# Mutating a minibinder against a copper monooxygenase domain

A cysteine, flanked by methionine and leucine, marks the target strand along which this 69-residue minibinder lay. The target was a copper type II ascorbate-dependent monooxygenase C-terminal domain-containing protein from an Actinomycetes bacterium. All structures and outcomes here were predicted by a model, and none came from experiment.

Target sequence: MHARHQFASQRVNSSMKIYGATPHMHQLGKSVTITHTNISTGEVTTLSTRPQWNFDDQRTDWLATPIAAQVGDRISVTCTYDVGLRSLLPIYKNLSPNYVVWGEGTRDEMCLAIINYTD

Starting binder: MDIEVTIDGDTAGVVPEVTVLPTDDPDGPTYRLELTLYNPPAISEDEPVVITVRVGDTRMLIILQRVRL

Folding the sequences together gives this model.
Amino acid sequence: MHARHQFASQRVNSSMKIYGATPHMHQLGKSVTITHTNISTGEVTTLSTRPQWNFDDQRTDWLATPIAAQVGDRISVTCTYDVGLRSLLPIYKNLSPNYVVWGEGTRDEMCLAIINYTD
Amino acid sequence: MDIEVTIDGDTAGVVPEVTVLPTDDPDGPTYRLELTLYNPPAISEDEPVVITVRVGDTRMLIILQRVRL
């Protein structure tokens, strides 16, 4: 099996209170974790994590206590993929190099985080 | 204006339209927002895209990376 690792992050541009986080990947996704990093302390807080990604279960993780994010903090998403699943999933079986999966973006994956906040 | 959508901090040429729809998910939000962008800027496949959405009291920050495997 061949694993791929993708990381994306964004600096907080204005103060916000984070109250929810939603990860999203397609069917080759293996795991995803969304974090907040405090720039002043370096402290990392997990906002959402799916150690076993299930494409059919894409619910938002609502925080019991909102997290205050300051200008300069980071919000990051780390995604892993299991490309070996391609030969096992019905959507990929019996496909040629020019199959519709490539043309429709099904082979294209995503590493996506949605952050619900107030300012 | 009640609606603001940015892509990588740029609102130029973005004309959002918002539709509020109920959801059928009892464990999720009661409503979802569908955004239609009539003149979106080009989105690179090689870099993450940051989208911000402000509609009424709704605030979302979206970090999106297309991944080619």

The binder's fifth strand paired, backbone to backbone, with target residues E109 to Y117. Each trial mutated the baseline, the best design up to that point.

## Trial 1: D27->W + I63->S

Binder loop residue D27 had no steady target contact, while I63, on the pairing strand, packed against target Q10 and I75. With both mutations, binding was likely to be far poorer. No reliable pose emerged, perhaps because serine offers little nonpolar surface.

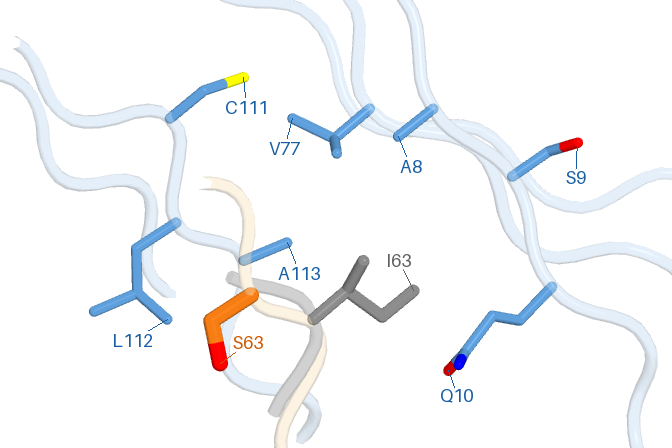
I63->S near target A8, Q10 and A113, with the old side chain gray, the new one orange and target residues blue. Each close-up shows one of several predicted models, with close polar atoms joined by dashes; the text counts only contacts that most of the models share.

## Trial 2: D27->Q + V67->W

D27 changed alongside V67, which nestled against target Q6, Y81, E109 and M110. The mutations weakened predicted binding. W67 hydrogen-bonded to target Y81 and reached V100, while Q27 stayed uninvolved. However, the pose shifted and binder L69 lost target R4 and Y81, suggesting that the large ring crowded its neighbor.

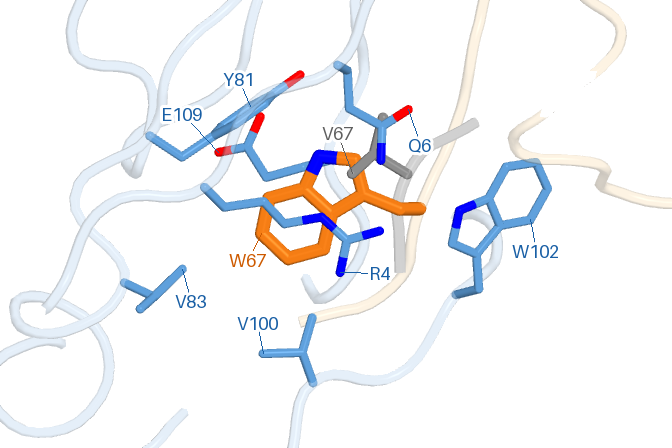
V67->W among target R4, Q6, Y81 and E109.

## Trial 3: I63->V + L69->Y

This pair shortened I63 and enlarged the terminal L69, which sat among target R4, L28, Y81, V83 and E109. It hurt modelled binding severely. No pose could be trusted; tyrosine may have been too large for that pocket.

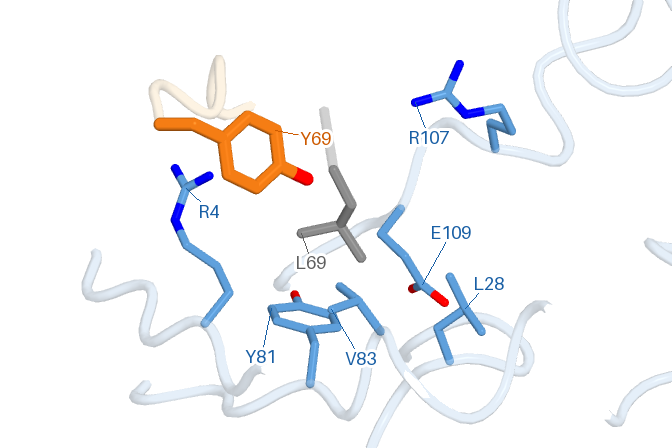
L69->Y superposed on the baseline pose, with target L28, Y81 and V83.

## Trial 4: L64->G + Q65->W

On the pairing strand, L64 touched target L112, and Q65 lay against target Q6 while pairing with C111. The variant was predicted to be a far worse binder than the baseline. Its placement was uncertain. Glycine may have loosened the strand, or tryptophan may have crowded it.

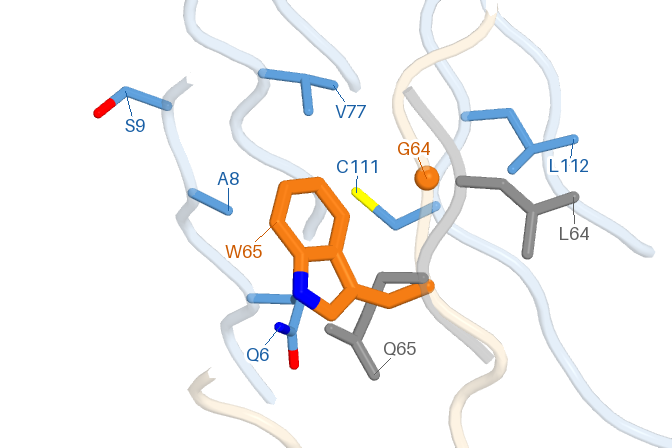
L64->G + Q65->W beside target Q6, C111 and L112.

## Trial 5: L64->E + Q65->S

The same residues, contacting target L112 and Q6, became glutamate and serine. This binder greatly underperformed the baseline in prediction, again without a dependable pose. Both replacements of L64 removed nonpolar contact, a plausible shared cause, although Q65 changed each time too.

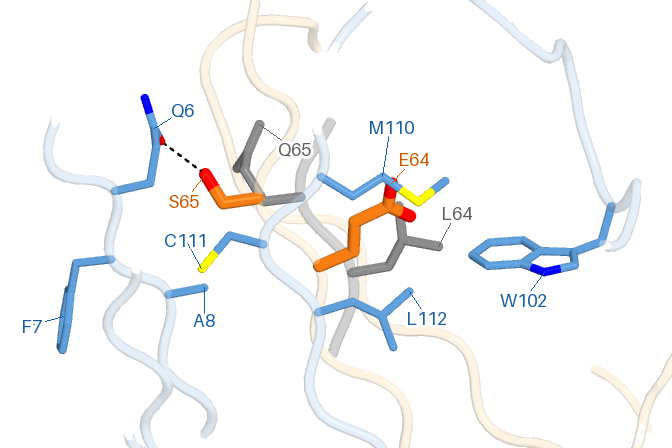
L64->E + Q65->S near target Q6, M110 and L112.

## Trial 6: M1->L + V50->T

M1 made no lasting target contact, whereas V50, on the fourth strand, rested on target Q10. With these mutations, binding was expected to be poorer. The binder docked differently, and neither new residue held a contact. Replacing a methyl with a hydroxyl may have weakened the packing at position 50.

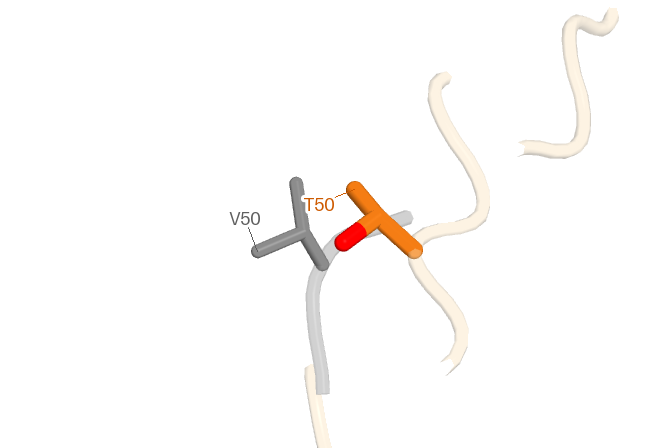
V50->T with the baseline superposed on the variant's pose and no target residue close enough to draw.

## Trial 7: L61->M + I62->R

L61 paired with target I115 and leaned on Y117, while I62 covered target L112 and I114. The mutations sharply weakened computed binding. No convincing pose remained, possibly because arginine brought charge onto a hydrophobic patch.

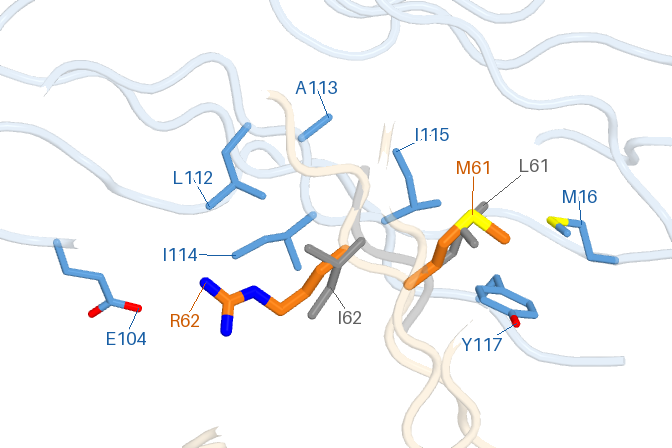
L61->M + I62->R beside target L112, I114, I115 and Y117.

## Trial 8: P29->Q + R59->I

Loop residue P29 grazed target W62. R59 paired with and packed against target Y117, and formed a salt bridge with D119. The changes badly hurt predicted binding, and the pose was unresolved. Isoleucine cannot form that salt bridge, which may have secured this end of the strand.

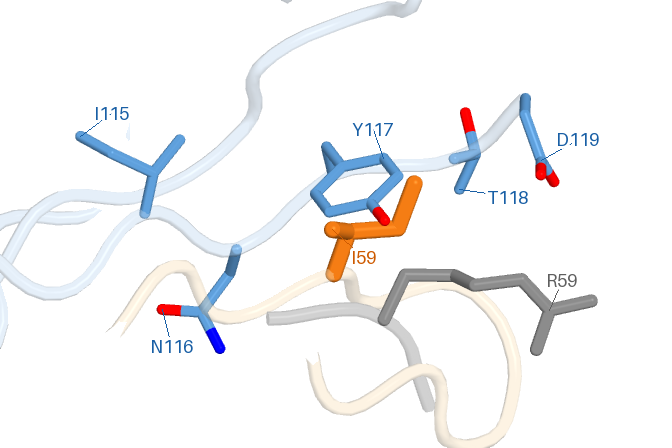
R59->I superposed on the baseline pose, with target Y117 and D119.

## Trial 9: R59->L + L69->Y

These mutations replaced both ends of the paired segment, R59 by target D119 and L69 by target Y81. The variant was modelled as a much worse binder than the baseline. It had no credible pose, consistent with a lost charge pair, an overfilled pocket, or both.

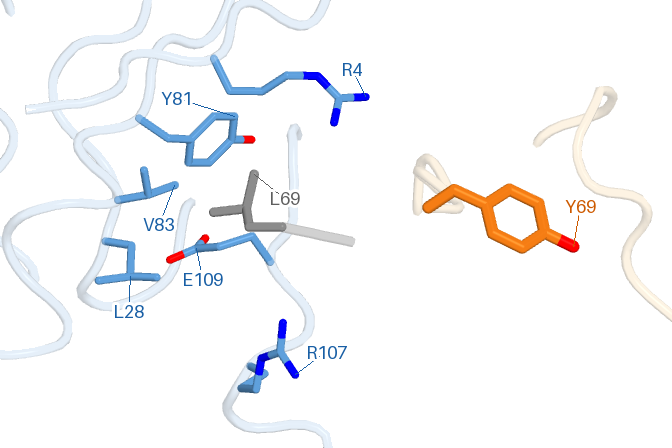
L69->Y superposed on the baseline pose, among target R4, L28 and Y81.

## Trial 10: I63->V + Q65->R

I63 and Q65 had paired with target A113 and C111, their side chains meeting Q10, I75 and Q6. The new binder underperformed the baseline in predicted binding. In a different pose, both new residues touched target I114, and R65 paired with I115 and Y117. The strand had apparently slipped out of its original register.

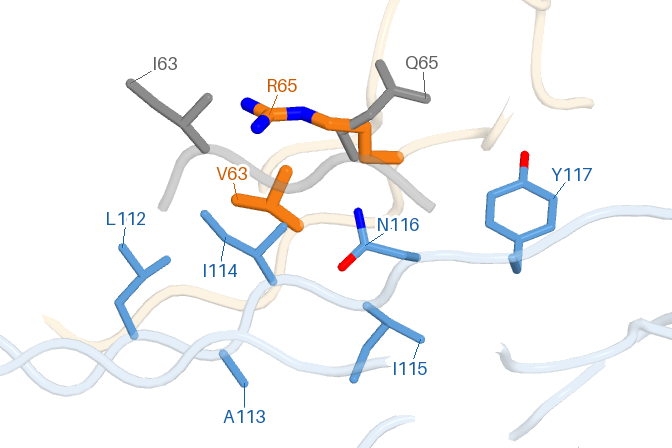
I63->V + Q65->R near target A113, I114, I115 and Y117, with the baseline superposed on the variant's pose.

## Trial 11: R66->E + L69->I

R66 formed a salt bridge with target D108, and L69 occupied the pocket by target Y81. With both replaced, binding was likely to be comparable, and the baseline stood. I69 kept most pocket contacts, and its backbone hydrogen-bonded to target R86. E66 faced the like charge of D108, a cost perhaps offset by binder P40 and P41 reaching target W102.

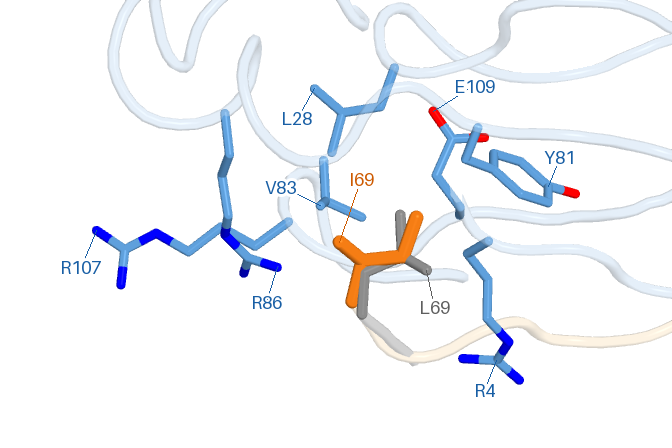
L69->I among target L28, Y81, V83 and R86.

## Trial 12: I63->Y + Q65->W

Aromatics replaced I63, by target Q10 and I75, and Q65, by target Q6. They weakened predicted binding. The model found no secure pose, perhaps because two large rings on one face obstructed strand pairing.

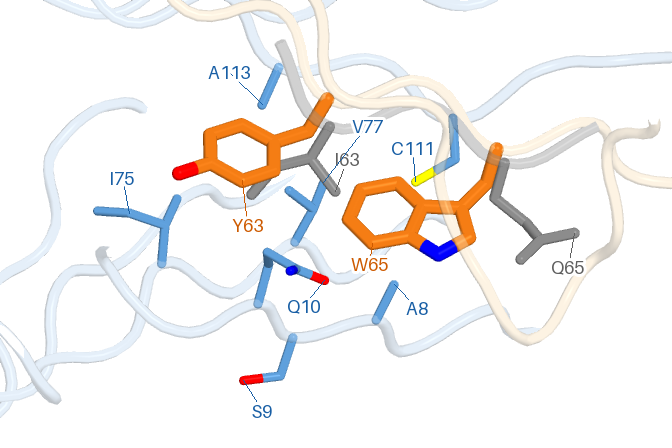
I63->Y + Q65->W near target A8, Q10, I75 and C111.

## Trial 13: E34->Y + P41->S

Neither E34, on the third strand, nor P41, in a loop, touched the target consistently. The mutations helped modelled binding, and the variant became the baseline. Y34 packed against target P97 and N98, S41 stayed free, and binder R68 lost its salt bridge to target D108. The ring plausibly extended the interface, though it was not tested alone.

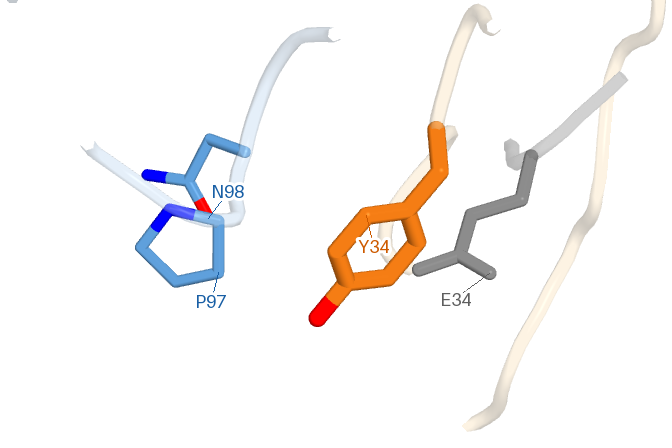
E34->Y beside target P97 and N98.

## Trial 14: T36->I + L69->E

T36, on the third strand, brushed target V100, while L69 filled its pocket and now hydrogen-bonded through its backbone to target R86. The variant was predicted to bind far worse than the new baseline. No firm pose appeared; a carboxylate probably suited neither the nonpolar pocket nor nearby target E109.

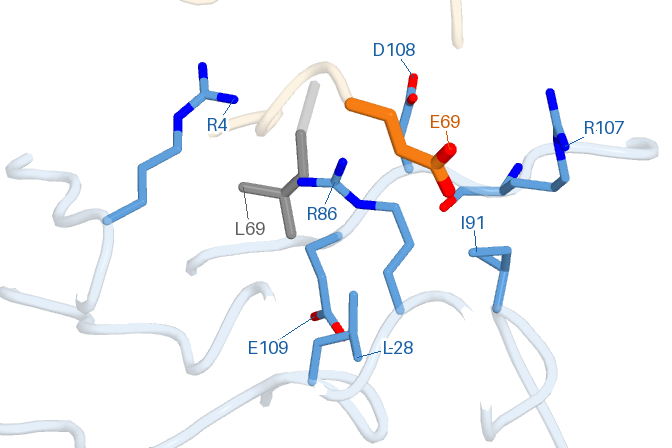
L69->E near target R4, L28, R86 and E109.

## Trial 15: L35->A + T52->I

L35, on the third strand, and T52, on the fourth, only skimmed target V100 and Y117, respectively. This binder fell far below the baseline in computed binding. A35 grazed target G103, and I52 still skimmed Y117. These faint contacts did not explain the loss.

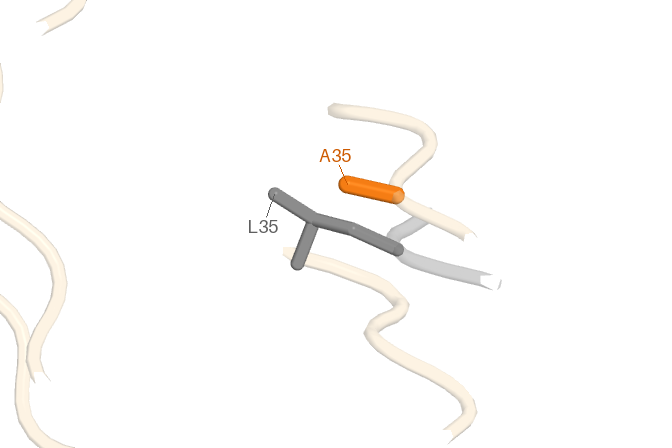
L35->A, with no target residue close enough to draw.

## Trial 16: L35->A + T58->S

L35, lightly touching target V100, changed alongside T58, which had no steady contact at the start of the pairing strand. With these mutations, binding was likely to be better, and both were kept. A35 made no steady contact, and S58 brushed target Y117. Elsewhere, binder P29 gained target Y19 and T118, and binder R32 gained target W62, while binder I62 lost target L112. The benefit therefore seemed indirect, and L35->A alone was unlikely to explain the previous trial's loss.

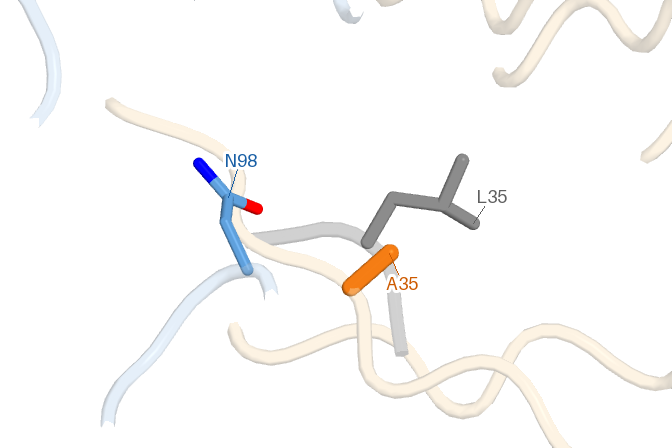
L35->A near target N98, with the baseline superposed on the variant's pose.

## The resulting design

The best design carried E34->Y + L35->A + P41->S + T58->S and was predicted to bind far better than the start.

Final binder: MDIEVTIDGDTAGVVPEVTVLPTDDPDGPTYRLYATLYNPSAISEDEPVVITVRVGDSRMLIILQRVRL

In its confidently modelled interface, Y34 lay against target W62, binder L37 touched target L112, and the salt bridge from binder R68 to target D108 had returned.

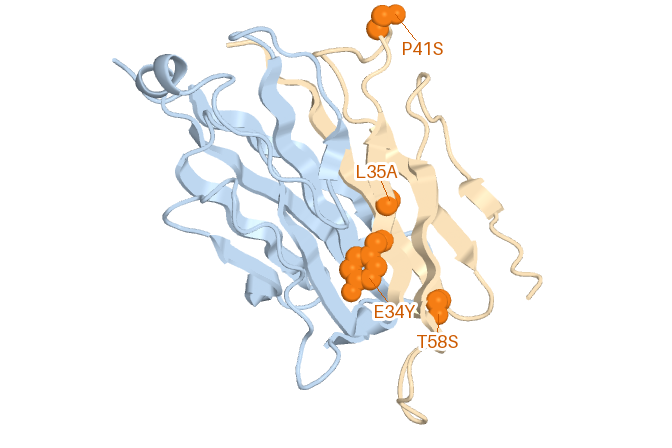
The final complex, with the target pale blue, the binder pale orange and the mutated side chains as orange spheres.

## What this target wants

The predictions favored a binder strand paired in register with target E109 to Y117, keeping its original side chains. Binder positions 60 to 64 carried aliphatic residues against target Q10, I75, M110, L112, I114 and Y117, supported by V50. R59 met target D119, Q65 and a compact V67 met target Q6, and leucine or isoleucine suited position 69, by target L28, Y81 and V83. The positive charge at position 66 appeared dispensable.

The predictions disfavored variants with aromatics at 63, 65, 67 or 69, charge at 62, 64 or 69, smaller residues at 63 or 64, a polar residue at 50, or loss of R59. Since mutations came in pairs, these assignments remain inferences. Predicted gains came from changing peripheral residues, as the third strand and nearby loop added contacts around target Y19, W62 and T118.